# An antibody interface with ribosomal protein bL28

The target is bL28, a protein of the large ribosomal subunit. The site is a largely helical surface with adjoining loops, and the binder is an antibody Fv with a heavy and a light chain. All structures and binding effects here are computed, not measured.

Target sequence: MSRVCEITGKSPMTGNNVSHSQRHTKRRFLPNLQEKSMFSETLNRMVSLRLSTNAMRTIDKFGGFDAFMLNVKNRNTETFSTAAKRLRKLVIKKSSEEN

Starting binder: VH: QVQLQQSGPRLVRPSQTLSLTCAISGDSITSRFVFWSWIRQSPSRGLEWLGRTLVSGSPSDDYAVSVKSRITVNPDTSRNQFTLQLNSVTPEDTALYYCARSQVGIEMNPFVLEYWGQGTLVTVSS VL: QSALTQPASVSGSPGQSITISCTGTSSGGIRLDFLSWYQQHPDKAPKVLLYEVSKRPSGVSSRFSGSKSGNTASLTISGLQAEDQADYHCSSVDSDYLIVFGGGTKLTVL

Residues are numbered sequentially along each chain, not by an antibody scheme. Each mutant is made from and compared with the baseline, the best design so far.

## Around target Lys61, Phe62 and Gly63

Q: How would binding shift if the binder took on heavy L54K?

A: It would probably strengthen, and this mutant becomes the baseline. In CDR-H2, both leucine and lysine rest against target Gly63, while heavy Arg52 stops packing against target Lys61. These contacts do not explain the gain, though a positive charge may suit nearby target Asp60.

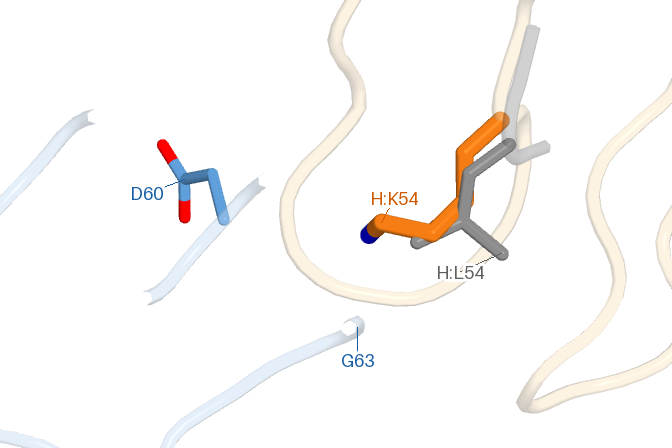
Heavy L54K beside target Asp60 and Gly63, with the old side chain gray, the new one orange and target residues blue. Only one of the repeated predictions is pictured each time, with dashes for its possible hydrogen bonds; a bond that most other predictions lack is treated as absent in the text.

Q: What does light Y97F do to binding?

A: It weakens predicted binding, so tyrosine stays. Either ring at this CDR-L3 position lies against target Thr58, Lys61 and Phe62. The hydroxyl appears to matter, but the contacts do not show why.

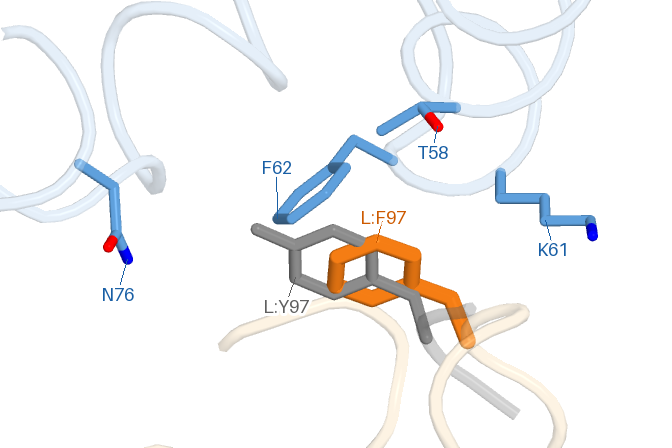
Light Y97F with target Thr58, Lys61, Phe62 and Asn76.

Q: Is heavy P110N tolerated without loss of affinity?

A: No, predicted affinity falls. Asparagine keeps this CDR-H3 position against target Phe62 and adds a hydrogen bond to the backbone of target Lys61. Proline's rigid ring may hold the loop in a shape worth more than that bond.

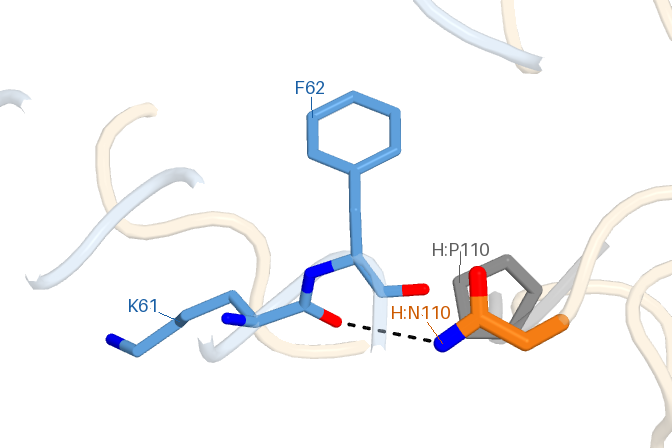
Heavy P110N with target Lys61 and Phe62.

Q: True or false: heavy F111M would cost the binder some of its binding.

A: True, and the predicted loss is large. Heavy Phe111 in CDR-H3 meets target Phe62, whereas the methionine mutant cannot be placed reliably on the target. A flexible side chain is probably a poor substitute for packing between aromatic rings.

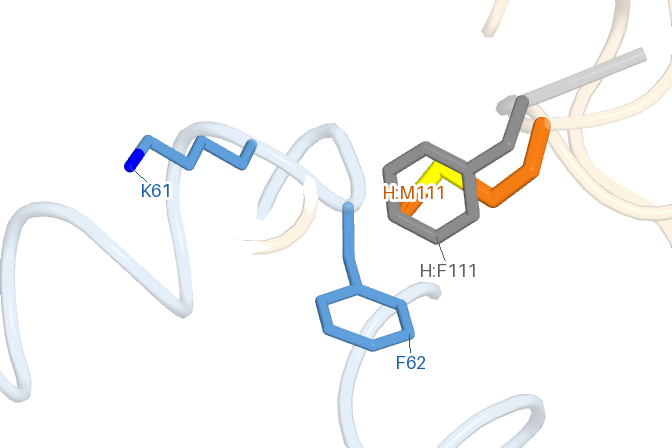
Heavy F111M with target Lys61 and Phe62.

## Across the heavy-chain loops

Q: What would you expect if heavy V104A were applied to the binder?

A: Expect roughly unchanged binding, so the baseline stands. Valine in CDR-H3 sits against target Ala67, while alanine only grazes target Phe62, Ala67 and Asn71. New contacts may compensate: heavy Phe33 meets target Ala67, heavy Ile106 meets target Ser95, and the backbone of heavy Gly105 hydrogen-bonds to target Asn71.

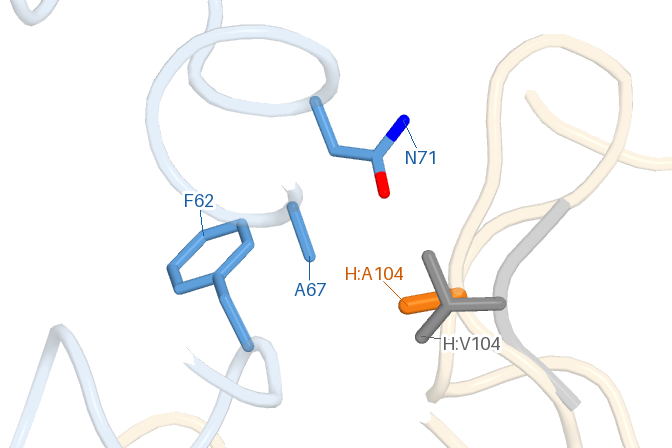
Heavy V104A with target Phe62, Ala67 and Asn71.

Q: Is heavy S60L affinity-enhancing, affinity-reducing or neutral?

A: It is predicted to enhance affinity, and it joins heavy L54K in the baseline. Serine in CDR-H2 hardly reaches target Asp60, but leucine packs against both target Asp60 and Lys61. Heavy Asp62, in the framework, also trades packing against that lysine for a salt bridge. Either change could contribute.

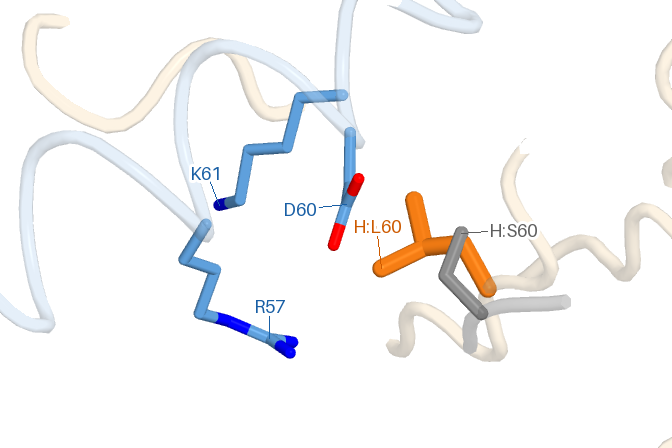
Heavy S60L with target Arg57, Asp60 and Lys61.

Q: How would binding shift with heavy M108T?

A: It would likely weaken. Methionine in CDR-H3 only brushes target Asn71, and threonine makes no lasting contact, while heavy Asp62 resumes packing against target Lys61. Losing so faint a contact explains little; methionine may also support the loop's shape.

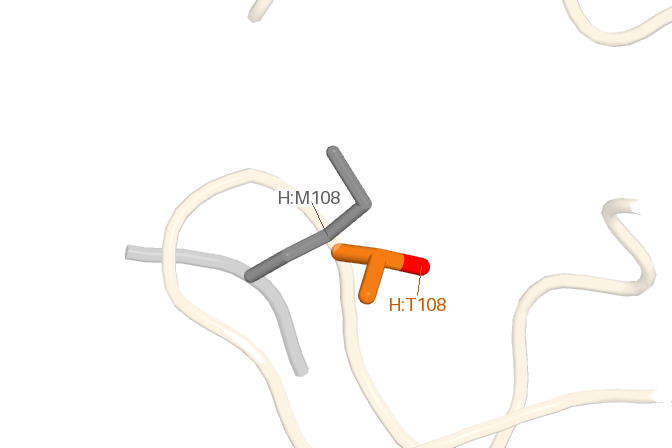
Heavy M108T, with no target residue near enough to draw.

Q: What does heavy R32N do to binding?

A: It weakens modelled binding. Arginine in CDR-H1 forms a salt bridge with target Glu41, whereas the shorter, neutral asparagine finds no stable partner. Heavy Asp62 again packs against target Lys61, but that apparently cannot replace the charge pair.

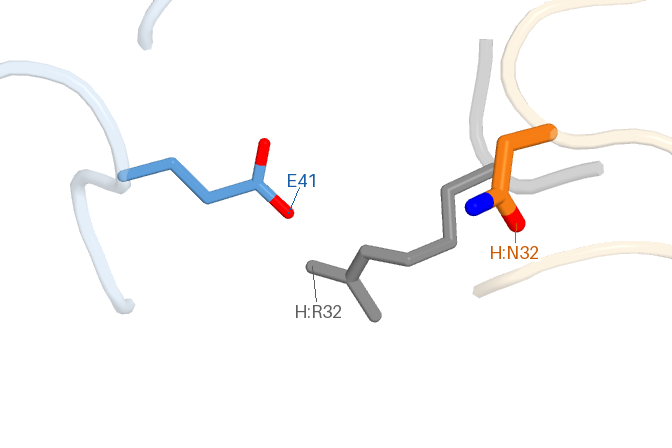
Heavy R32N with target Glu41.

## Where CDR-L3 and CDR-H3 meet the target

Q: Is light Y97F tolerated now that the baseline carries heavy Leu60?

A: No, predicted affinity drops sharply this time. Phenylalanine still keeps tyrosine's contacts with target Thr58, Lys61 and Phe62, so packing leaves the loss unexplained. Both backgrounds favor the ring with the hydroxyl.

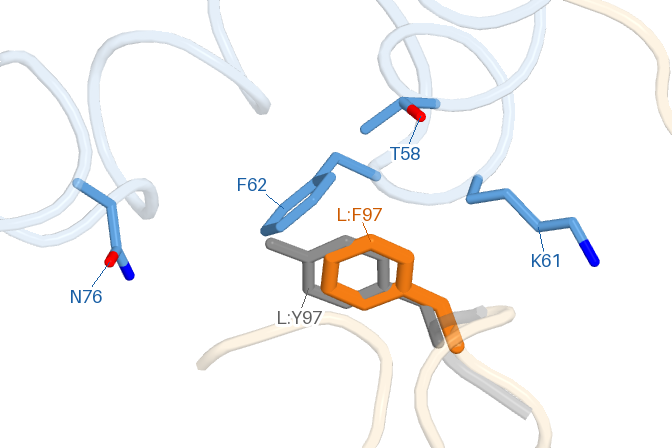
Light Y97F beside target Thr58, Lys61, Phe62 and Asn76.

Q: True or false: light D96M would cost some binding.

A: True, computed binding weakens. This CDR-L3 residue hydrogen-bonds to target Lys61 through its own backbone, so the bond survives the mutation. Aspartate may additionally offer a favorable charge near that lysine.

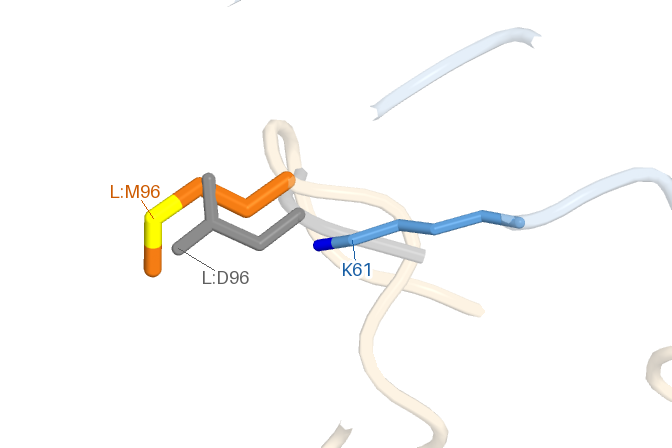
Light D96M with target Lys61.

Q: What would you expect from heavy P110I?

A: Expect much weaker binding. Proline lies against target Phe62, but with isoleucine the model finds no dependable bound arrangement. Since polar asparagine and nonpolar isoleucine both lose, proline's geometry probably matters more than polarity.

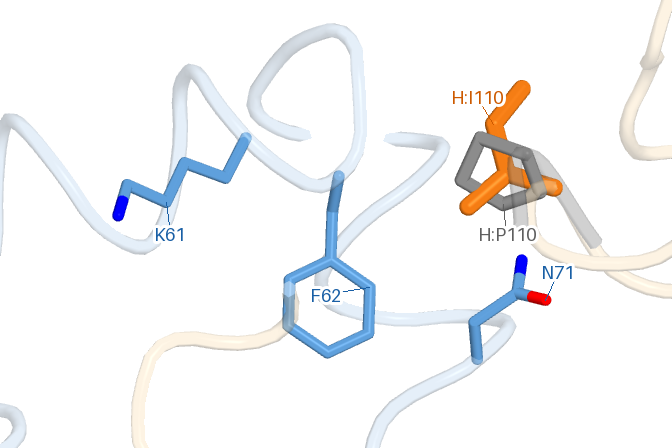
Heavy P110I with target Lys61, Phe62 and Asn71.

## Along the target's helices

Q: How would you classify heavy G105T: enhancing, reducing or neutral?

A: Affinity-enhancing, by prediction, and the mutation is carried forward. Glycine in CDR-H3 only skims target Asn71, whereas the threonine backbone hydrogen-bonds to it. The binder also shifts, and heavy Arg32 gains salt bridges with target Asp66 and Glu98 and a hydrogen bond to target Thr42.

In exchange, heavy Leu60 stops packing against target Asp60 and Lys61, as does light Asp33 against target Lys73. Threonine may restrict the loop in a way that favors the new placement.

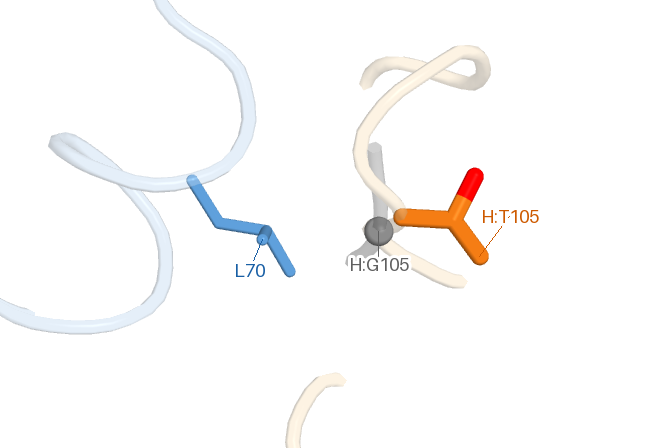
Heavy G105T near target Leu70, with the old binder overlaid on the new pose.

Q: How would binding shift if the binder took on heavy S58R?

A: It would probably change little, and serine stays. In this baseline the CDR-H2 serine has no persistent target contact, while arginine forms a salt bridge with target Asp60. The cost of shedding water and ordering a long side chain may cancel the attraction.

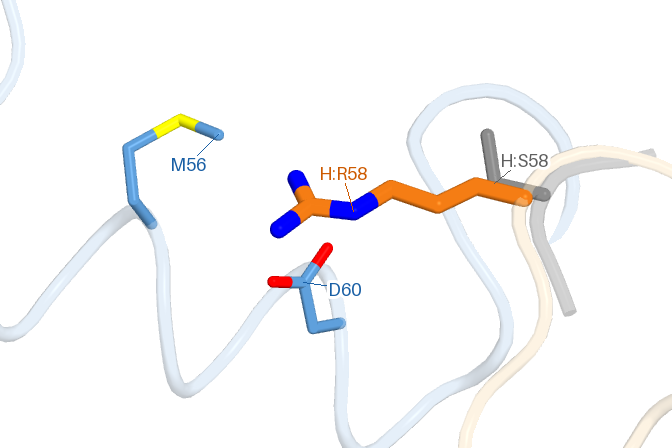
Heavy S58R with target Met56 and Asp60.

Q: What does heavy V104A do with heavy Thr105 beside it?

A: It now weakens predicted binding. Valine packs against target Ala67 and Asn71, and alanine keeps only the former. Heavy Arg32 loses its bonds to target Thr42, Asp66 and Glu98, although heavy Arg32, Ile106 and Asn109 gain packing against target Glu41, Ser95 and Asn71, respectively. Valine may brace the shifted binder, which would explain why alanine is tolerated in the earlier background.

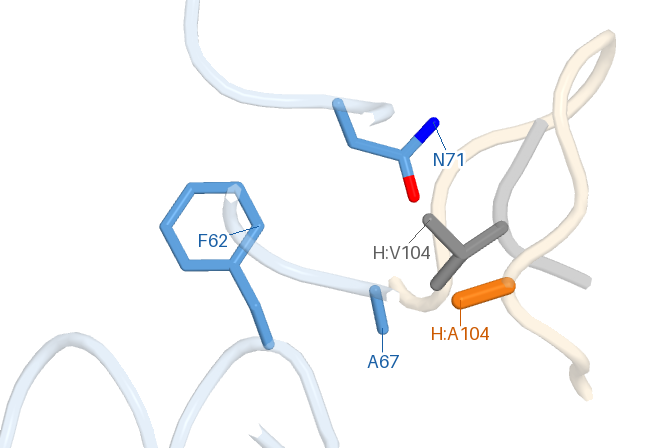
Heavy V104A beside target Phe62, Ala67 and Asn71.

Q: Is heavy I106N tolerated without loss of affinity?

A: No, computed affinity falls steeply. Isoleucine in CDR-H3 makes a hydrophobic contact with target Leu70, whereas polar asparagine only brushes target Leu70, Ser95 and Asn99. Heavy Arg32 loses its bonds to target Thr42, Asp66 and Glu98, while heavy Leu60 and light Asp33 recover their earlier packing. This reversal suggests that isoleucine helps anchor the newer placement.

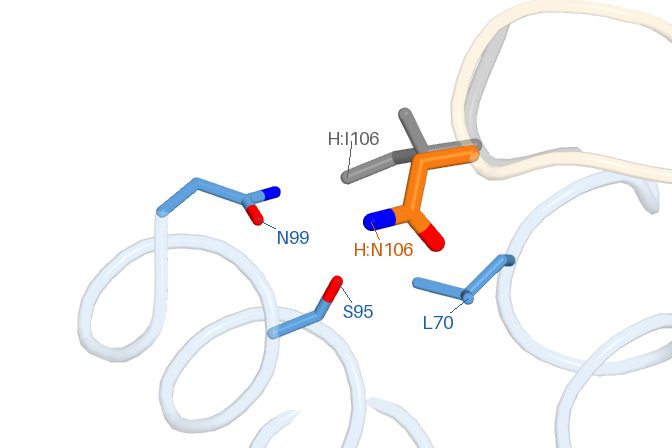
Heavy I106N with target Leu70, Ser95 and Asn99, the old binder overlaid on the new pose.

Q: True or false: heavy V104L would cost some binding.

A: True, a great deal of predicted binding is lost. Valine fits against target Ala67 and Asn71, but the leucine mutant yields no trustworthy complex. The space may be too tight for a longer side chain that branches further out.

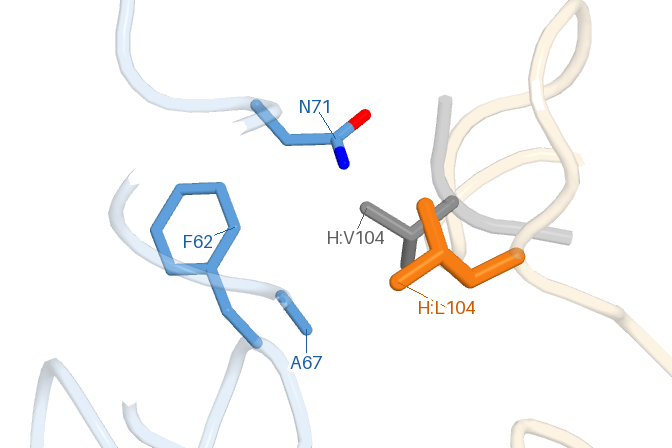
Heavy V104L with target Phe62, Ala67 and Asn71.

## Around target Lys73 and Phe62

Q: What would you expect if light E52W were applied?

A: Expect far weaker binding. Glutamate in CDR-L2 forms a salt bridge with target Lys73, which tryptophan replaces with packing against target Asn71 and Lys73. Heavy Arg32, Thr105 and Ile106 also lose their links to target Glu98, Asn71 and Leu70, respectively. Gains elsewhere, including a salt bridge from light Asp33 to target Arg75, apparently cannot offset the lost charge and added bulk.

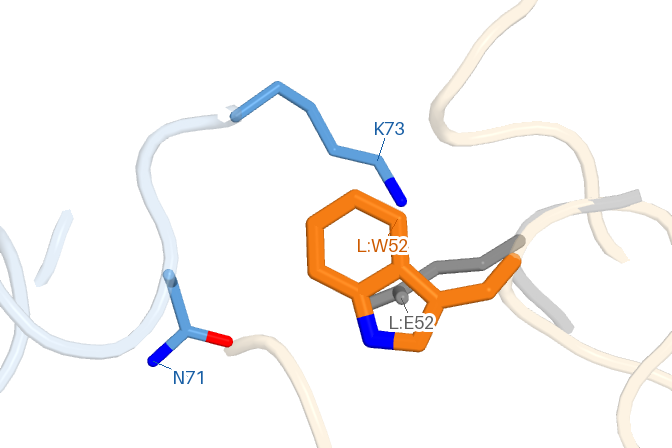
Light E52W with target Asn71 and Lys73, the old binder overlaid on the new pose.

Q: Is heavy P110T affinity-enhancing, affinity-reducing or neutral?

A: Strongly affinity-reducing, in the model. Like asparagine, threonine keeps contact with target Phe62 and hydrogen-bonds to the backbone of target Lys61. Some packing is gained elsewhere, but heavy Arg32, Phe33 and Thr105 lose their links to target Asp66, Ala67 and Asn71, respectively. Proline again seems to set the loop's shape.

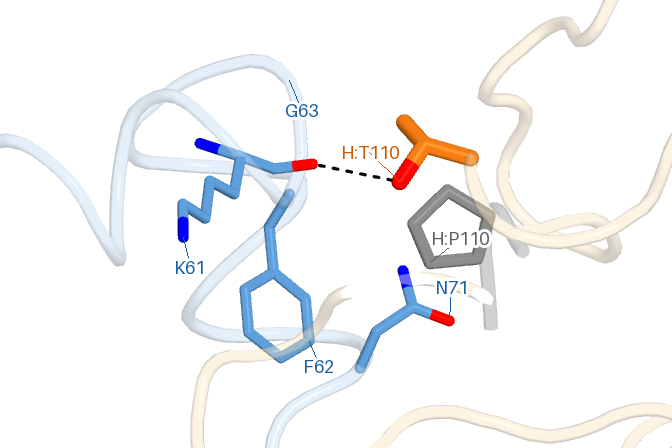
Heavy P110T with target Lys61, Phe62, Gly63 and Asn71.

## The whole interface

The best design in this series carries heavy L54K/S60L/G105T and is predicted to bind far better than the starting binder.

Final binder: VH: QVQLQQSGPRLVRPSQTLSLTCAISGDSITSRFVFWSWIRQSPSRGLEWLGRTKVSGSPLDDYAVSVKSRITVNPDTSRNQFTLQLNSVTPEDTALYYCARSQVTIEMNPFVLEYWGQGTLVTVSS VL: QSALTQPASVSGSPGQSITISCTGTSSGGIRLDFLSWYQQHPDKAPKVLLYEVSKRPSGVSSRFSGSKSGNTASLTISGLQAEDQADYHCSSVDSDYLIVFGGGTKLTVL

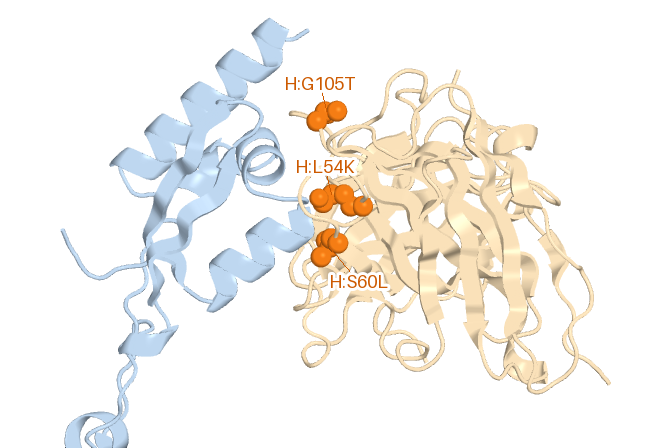
The final complex, with the target pale blue, the binder pale orange and the side chains of heavy L54K/S60L/G105T as orange spheres.

The predictions favor rings around target Phe62: heavy Pro110, heavy Phe111 and light Tyr97, hydroxyl included. Heavy Phe35 and light Phe34 also pack there but are not varied. Along target Ala67, Leu70 and Asn71, the preference is for closely fitting hydrophobic side chains at heavy Val104 and Ile106, with backbone hydrogen bonds from heavy Thr105 and Met108.

Around this core, the predictions favor complementary charges: heavy Arg32 toward target Glu41, Asp66 and Glu98, light Glu52 toward target Lys73, and light Asp96 near target Lys61. Heavy Lys54 and Leu60 each help when introduced, though the leucine's packing does not persist in the final complex.

They argue against replacing heavy Pro110, resizing heavy Val104, making heavy Ile106 polar or giving up established charge pairs. An added hydrogen bond or salt bridge does not by itself promise stronger predicted binding, and a mutation that is neutral in one baseline can be costly in another.